Designing a minibinder against a Bacillus timonensis DUF2524 family protein

The binder covers a helical stretch of its target, a DUF2524 family protein from Bacillus timonensis, where hydrophobic side chains lie among polar and charged ones. It is 74 residues long and meets this surface mainly through helices 1 and 3.

Target sequence: MDKDPQLKEFLEQQIQWCKSQDHILEEIDIKLYEMKRIAEYALEHEFNSEKAKKLNGQLNELINEVHCLEKQLRTIVH

Starting binder: LLALIQATQRFQEEAHGLILDVGASEEEILRRLAALEARFEREVREAGVEDSEAVRELREIARRASNRVRRFLQ

Predicted complex (target, then binder):
């Protein structure tokens, strides 16, 4: 192995960062899919005020969770 | 190996961007995804890296990114 040990450690750290990013993207994808399902349901159905408020609350919580995950994603880059 | 890491990071970012593109049709998103996959495979070949655990992990990360786009379109 002619490679510098410090270079090997750096490359392994970069790979670990890719794996961490993959994990965060997977969580974001799951939440985006849930948001998509709520939006599709809302387009197909007519609801009273209480149902609409509940769906809006669920959507807002998912939006906040995605925002939190996106902050983690930016922190990991570099 | 660094070139492959950078290609993987680029692929992750661009594949995620396809999910965020609310104006595109499913057919267009799939076409763009296939183009990204082809580019990634070309970059892997051009990197000239030996098959190793690290290379297999990076390829798996790219595969997972591609699968996220496909699952979102279901």
């Amino acid at each position: 192995m002619d490679k510098d040990p410090q270079l090997k450690e750096f490359l392994e750290q970069q790979i670990q960062w890719c794996k961490s990013q993959d994990h965060i993207l997977e969580e974001i994808d799951i939440k985006l899919y849930e948001m998509k399902r709520i939006a599709e349901y809302a387009l197909e159905h007519e609801f009273n005020s209480e149902k609409a408020k509940k769906l809006n609350g669920q959507l807002n919580e998912l939006i906040n969770e995605v925002h939190c995950l996106e902050k983690q994603l930016r922190t990991i880059v570099h | 190996l660094l070139a492959l890491i950078q290609a993987t990071q680029r692929f992750q970012e661009e594949a995620h961007g396809l999910i965020l593109d609310v104006g595109a049709s499913e057919e267009e998103i799939l076409r763009r995804l296939a183009a990204l996959e082809a580019r990634f495979e070309r970059e892997v070949r051009e990197a000239g890296v030996e098959d190793s655990e690290a290379v297999r992990e990076l390829r798996e990360i790219a595969r997972r990114a591609s699968n996220r786009v496909r699952r979102f379109l279901q």

All structures and outcomes here are computed by a model, and none is measured. Substitutions are made in the binder, and each variant is compared with the baseline, the best design so far.

What does I5N do in helix 1, where the isoleucine rests against target L11, Q14 and I15?

Prediction: The score is about level, and the baseline stays. Asparagine keeps only the Q14 contact, suggesting that the other packing is dispensable.

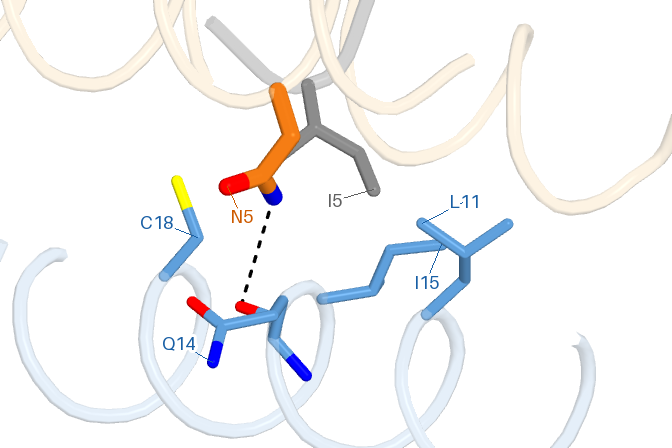
I5N beside target L11, Q14, I15 and C18, with the old side chain gray, the new one orange and target residues blue. Only one of the repeated predictions is pictured each time, with dashes for its possible hydrogen bonds; the discussion ignores those that don't recur across predictions.

Binder Q12, in helix 1, touches target Q21 and hydrogen-bonds to the backbone of C18. How does Q12M fare?

Prediction: It is superior by the score and becomes the baseline. Methionine lies against target C18, Q21, D22 and L25. This broader packing probably outweighs losing the hydrogen bond and binder L58's contact with target I15.

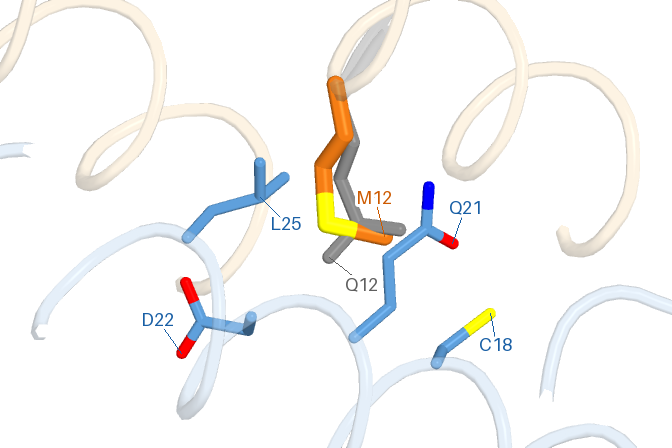
Q12M with target C18, Q21, D22 and L25.

What follows from H16R, which replaces a helix 1 histidine lying on target L25 and I28?

Prediction: By the score, this variant is inferior. Arginine keeps L25 and forms a salt bridge with target E70, but binder F72 loses target L32 and K36. The new charge pair seems not to repay the lost packing.

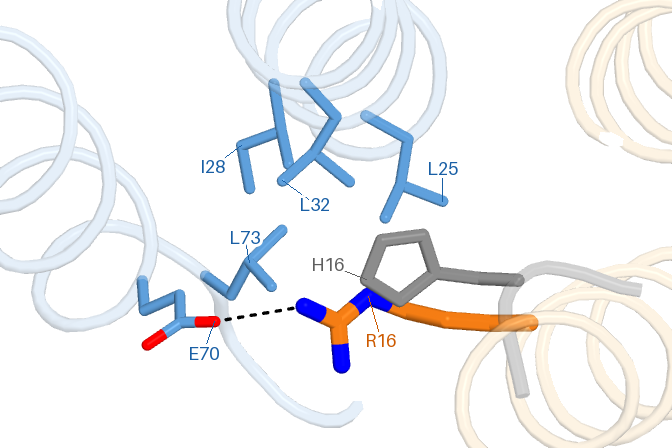
H16R with target L25, I28, L32, E70 and L73.

In helix 1, binder L2 touches target L11 and binder E13 grazes target Q21. In helix 3, R68 forms salt bridges with target D22 and E26 and lies along L25, E26 and D29. What do L2V, E13Q and R68N do together?

Prediction: The result is far inferior by the score, and the model cannot place the binder reliably. Removing a positive charge from an acidic patch is a plausible cause, though it is not isolated here.

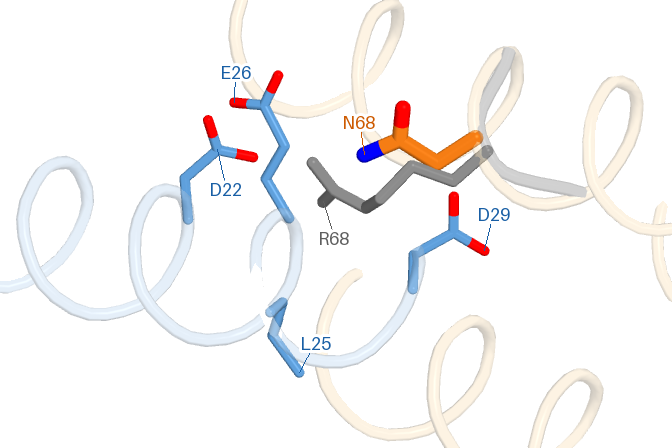
R68N with target D22, L25, E26 and D29.

Binder L1, at the N-terminus, touches target L11; Q9 in helix 1 touches target C18; and E57 in helix 3 pairs with target K19. How does combining L1I, Q9N and E57K turn out?

Prediction: It scores as inferior. Isoleucine keeps L11, asparagine moves to target W17, and lysine loses the salt bridge, only brushing target I15. Binder R68 gains a hydrogen bond to the target D22 backbone. No single substitution can be blamed.

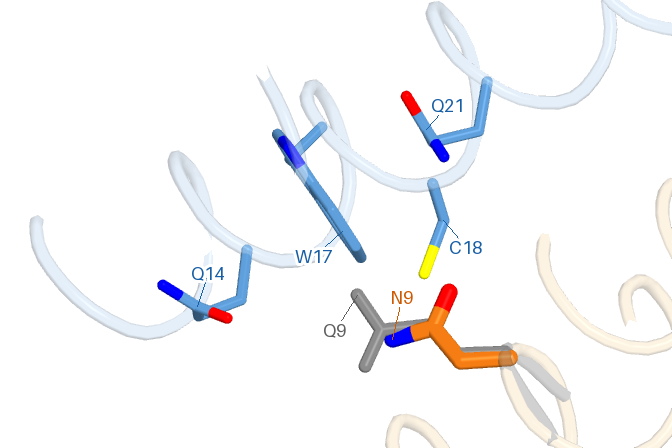
Q9N with target Q14, W17, C18 and Q21.

What happens with M12F, where methionine spans target C18, Q21, D22 and L25?

Prediction: Phenylalanine is inferior by the score, so methionine stays. The ring loses D22 while keeping the rest, and may follow this surface less well than a flexible chain.

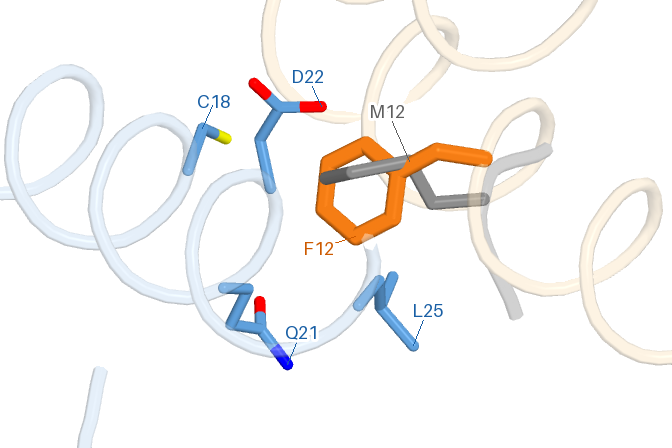
M12F with target C18, Q21, D22 and L25.

Binder R68 lies across target L25 amid the acidic D22, E26 and D29. What is the effect of R68W?

Prediction: The score marks it as far inferior, and no dependable binding arrangement emerges. Tryptophan is bulky and cannot form salt bridges, so a large side chain alone is probably not enough here.

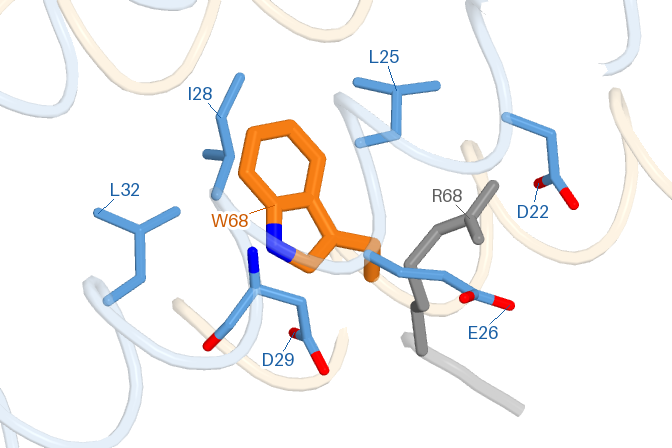
R68W with target D22, L25, E26, I28, D29 and L32.

How does the design respond to L1M, at the terminal leucine touching target L11?

Prediction: This variant is superior by the score and is carried forward. Methionine touches the same L11, so the contacts do not explain the gain.

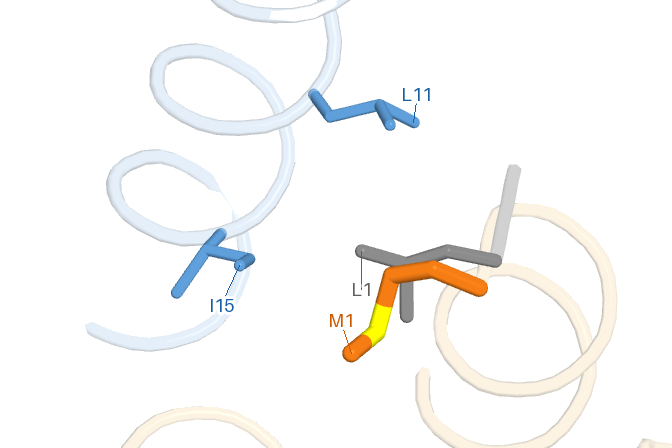
L1M with target L11 and I15.

Binder R71, in helix 3, forms a salt bridge with target E26. What comes of R71L?

Prediction: The score hardly moves, and the baseline stands. Leucine just reaches target Y33, and binder R68 also loses its bridge to E26. Pairing with E26 appears to matter little.

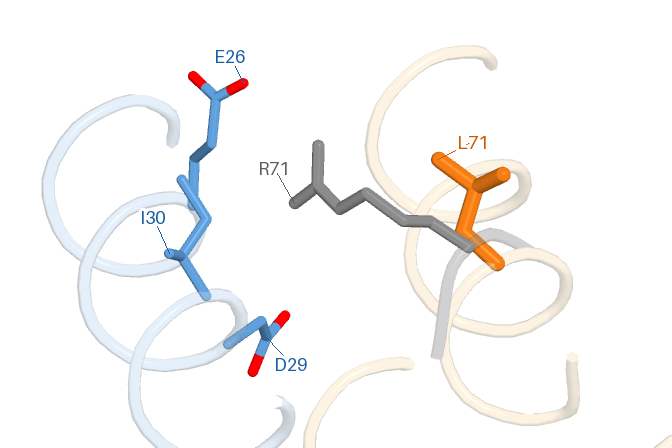
R71L with target E26, D29 and I30.

Binder Q9 and the helix 3 residues L58 and I61 all touch target C18, with I61 also meeting target K19 and D22. What do Q9R, L58K and I61A produce?

Prediction: The combination is far inferior by the score. The binder sits differently, with arginine against target C18 and K19 and paired with D22, while lysine and alanine meet target W17. Disrupted hydrophobic packing around C18 may be responsible.

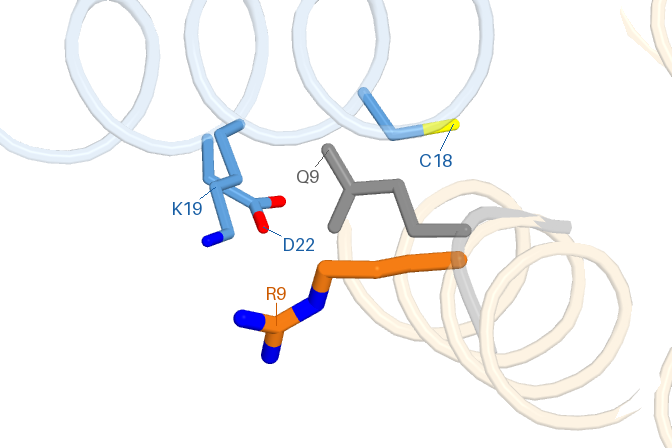
Q9R with target C18, K19 and D22, the old binder overlaid on the variant's pose.

What about E57N, given that the glutamate both touches target K19 and pairs with its charge?

Prediction: The two designs score about alike, and the substitution is not kept. Asparagine still touches K19, and binder H16 gains contact with target I28. The salt bridge looks expendable.

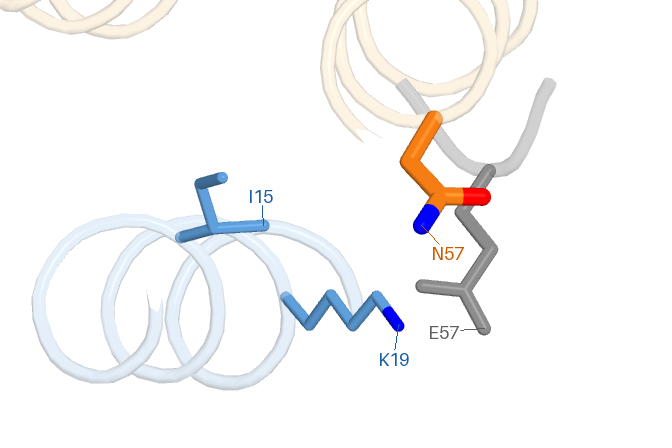
E57N with target I15 and K19.

Binder L2 rests on target L11, while binder E57 and R71 pair with target K19 and E26, respectively. Where do L2N, E57T and R71H leave the design?

Prediction: Superior by the score, it becomes the baseline with all three substitutions. Asparagine grazes target F10 and L11, threonine touches K19, and histidine barely reaches target Y33. Binder R64 also loses its bridge to E26. These thinner contacts do not account for the gain, and no one substitution can take the credit.

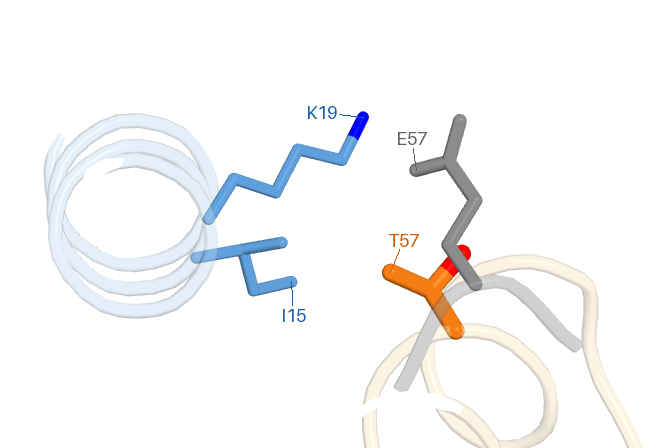
E57T with target I15 and K19.

Binder H16 now hydrogen-bonds to target D29 as well as touching L25 and I28. What does H16V do?

Prediction: Valine proves far inferior by the score. It meets target L25 and L73 as the binder shifts, and binder M1, Q9 and M12 lose target L11, C18 and D22, respectively, while other contacts form. Considering arginine too, histidine's shape and polarity may help set the binder's position.

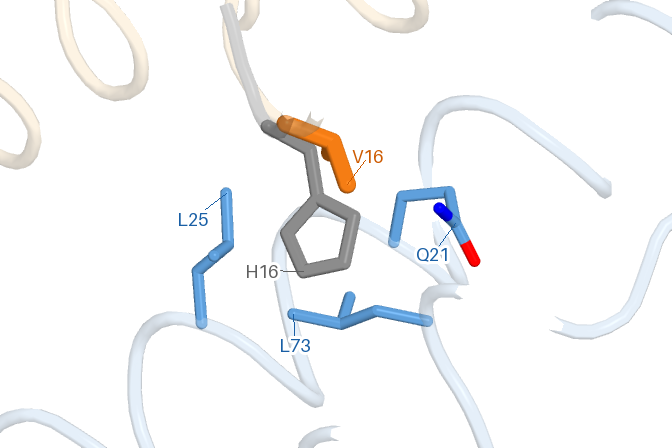
H16V with target Q21, L25 and L73, the old binder overlaid on the variant's pose.

In helix 3, R68 pairs with target D22, E26 and D29; H71 grazes target Y33; and F72 covers target L32, Y33 and K36, with a backbone hydrogen bond to K36. How do R68K, H71Q and F72M fare together?

Prediction: By the score they are far inferior, leaving the binder's placement uncertain. Lysine keeps the charge but lacks arginine's broad guanidinium group, which may matter, although the other substitutions could contribute.

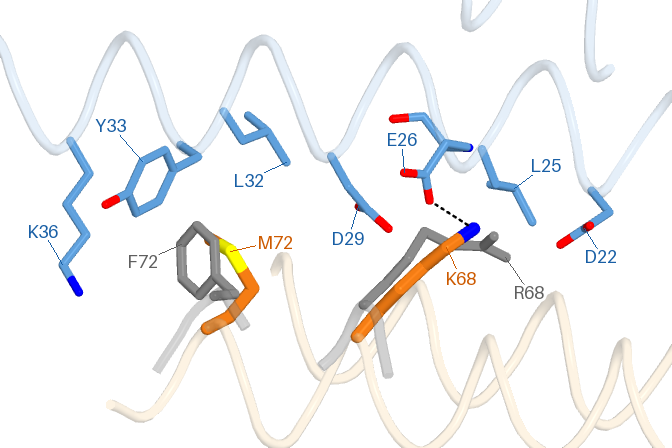
R68K and F72M with target D22, L25, E26, D29, L32, Y33 and K36.

What results from F72L alone, replacing the ring against target L32, Y33 and K36?

Prediction: The score is essentially unchanged, and phenylalanine stays. Leucine keeps L32 and Y33 but loses K36, while contacts around target E26 and D29 rearrange. A smaller hydrophobic side chain apparently suffices.

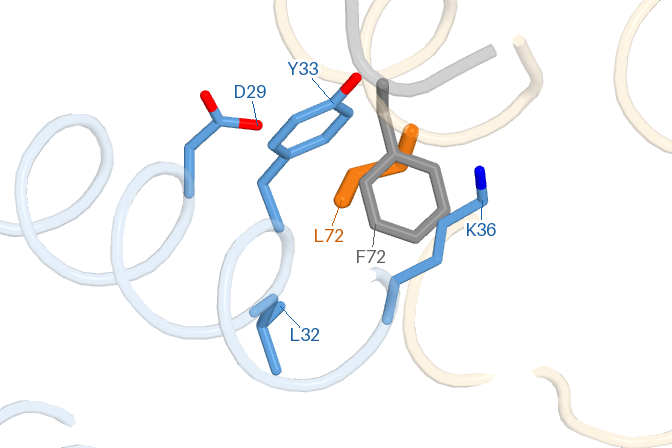
F72L with target D29, L32, Y33 and K36.

Binder L58 sits against target C18. What does L58K do by itself?

Prediction: It is far inferior by the score, with no reliable placement on the target. Burying a charge at this nonpolar contact is probably costly, which also fits the earlier combination containing L58K.

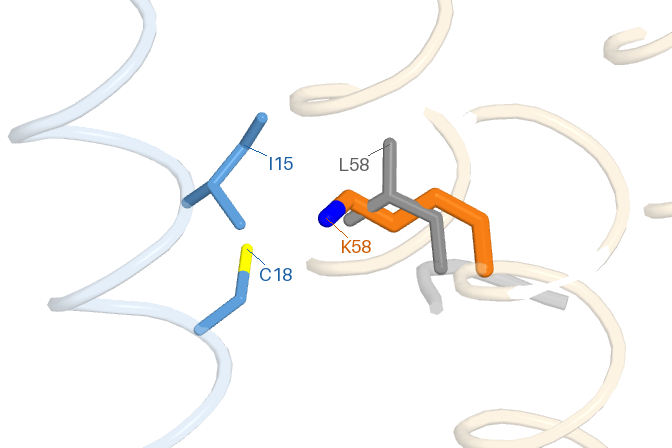
L58K with target I15 and C18, the variant overlaid on the baseline's pose.

The best design carries L1M, L2N, Q12M, E57T and R71H. It is far superior to the start by the score, and its interface is predicted with confidence.

Final binder: MNALIQATQRFMEEAHGLILDVGASEEEILRRLAALEARFEREVREAGVEDSEAVRTLREIARRASNRVRHFLQ

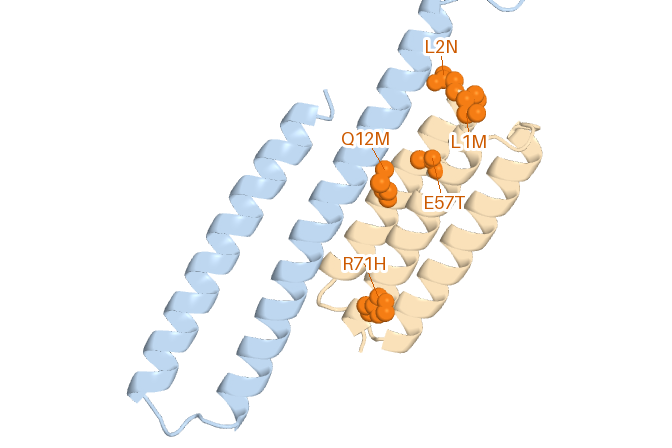
The final complex, with the target pale blue, the binder pale orange and side chains that differ from the start as orange spheres.

Against this target, the predictions favor nonpolar packing from target C18 to L25, supplied by a flexible methionine at binder position 12 and leucine at 58. Binder Q9 and I61 also touch this patch but are never changed alone. The predictions likewise favor histidine at 16, against target L25, I28 and D29, and arginine at 68, facing the acidic D22, E26 and D29. Methionine is preferred to leucine at binder position 1, and either phenylalanine or leucine serves at 72. Position 5 tolerates asparagine, and positions 57 and 71 need no salt bridge. For predicted binding, the choices to avoid are phenylalanine at 12, arginine or valine at 16, lysine at 58 and tryptophan at 68, and probably other replacements of that arginine too.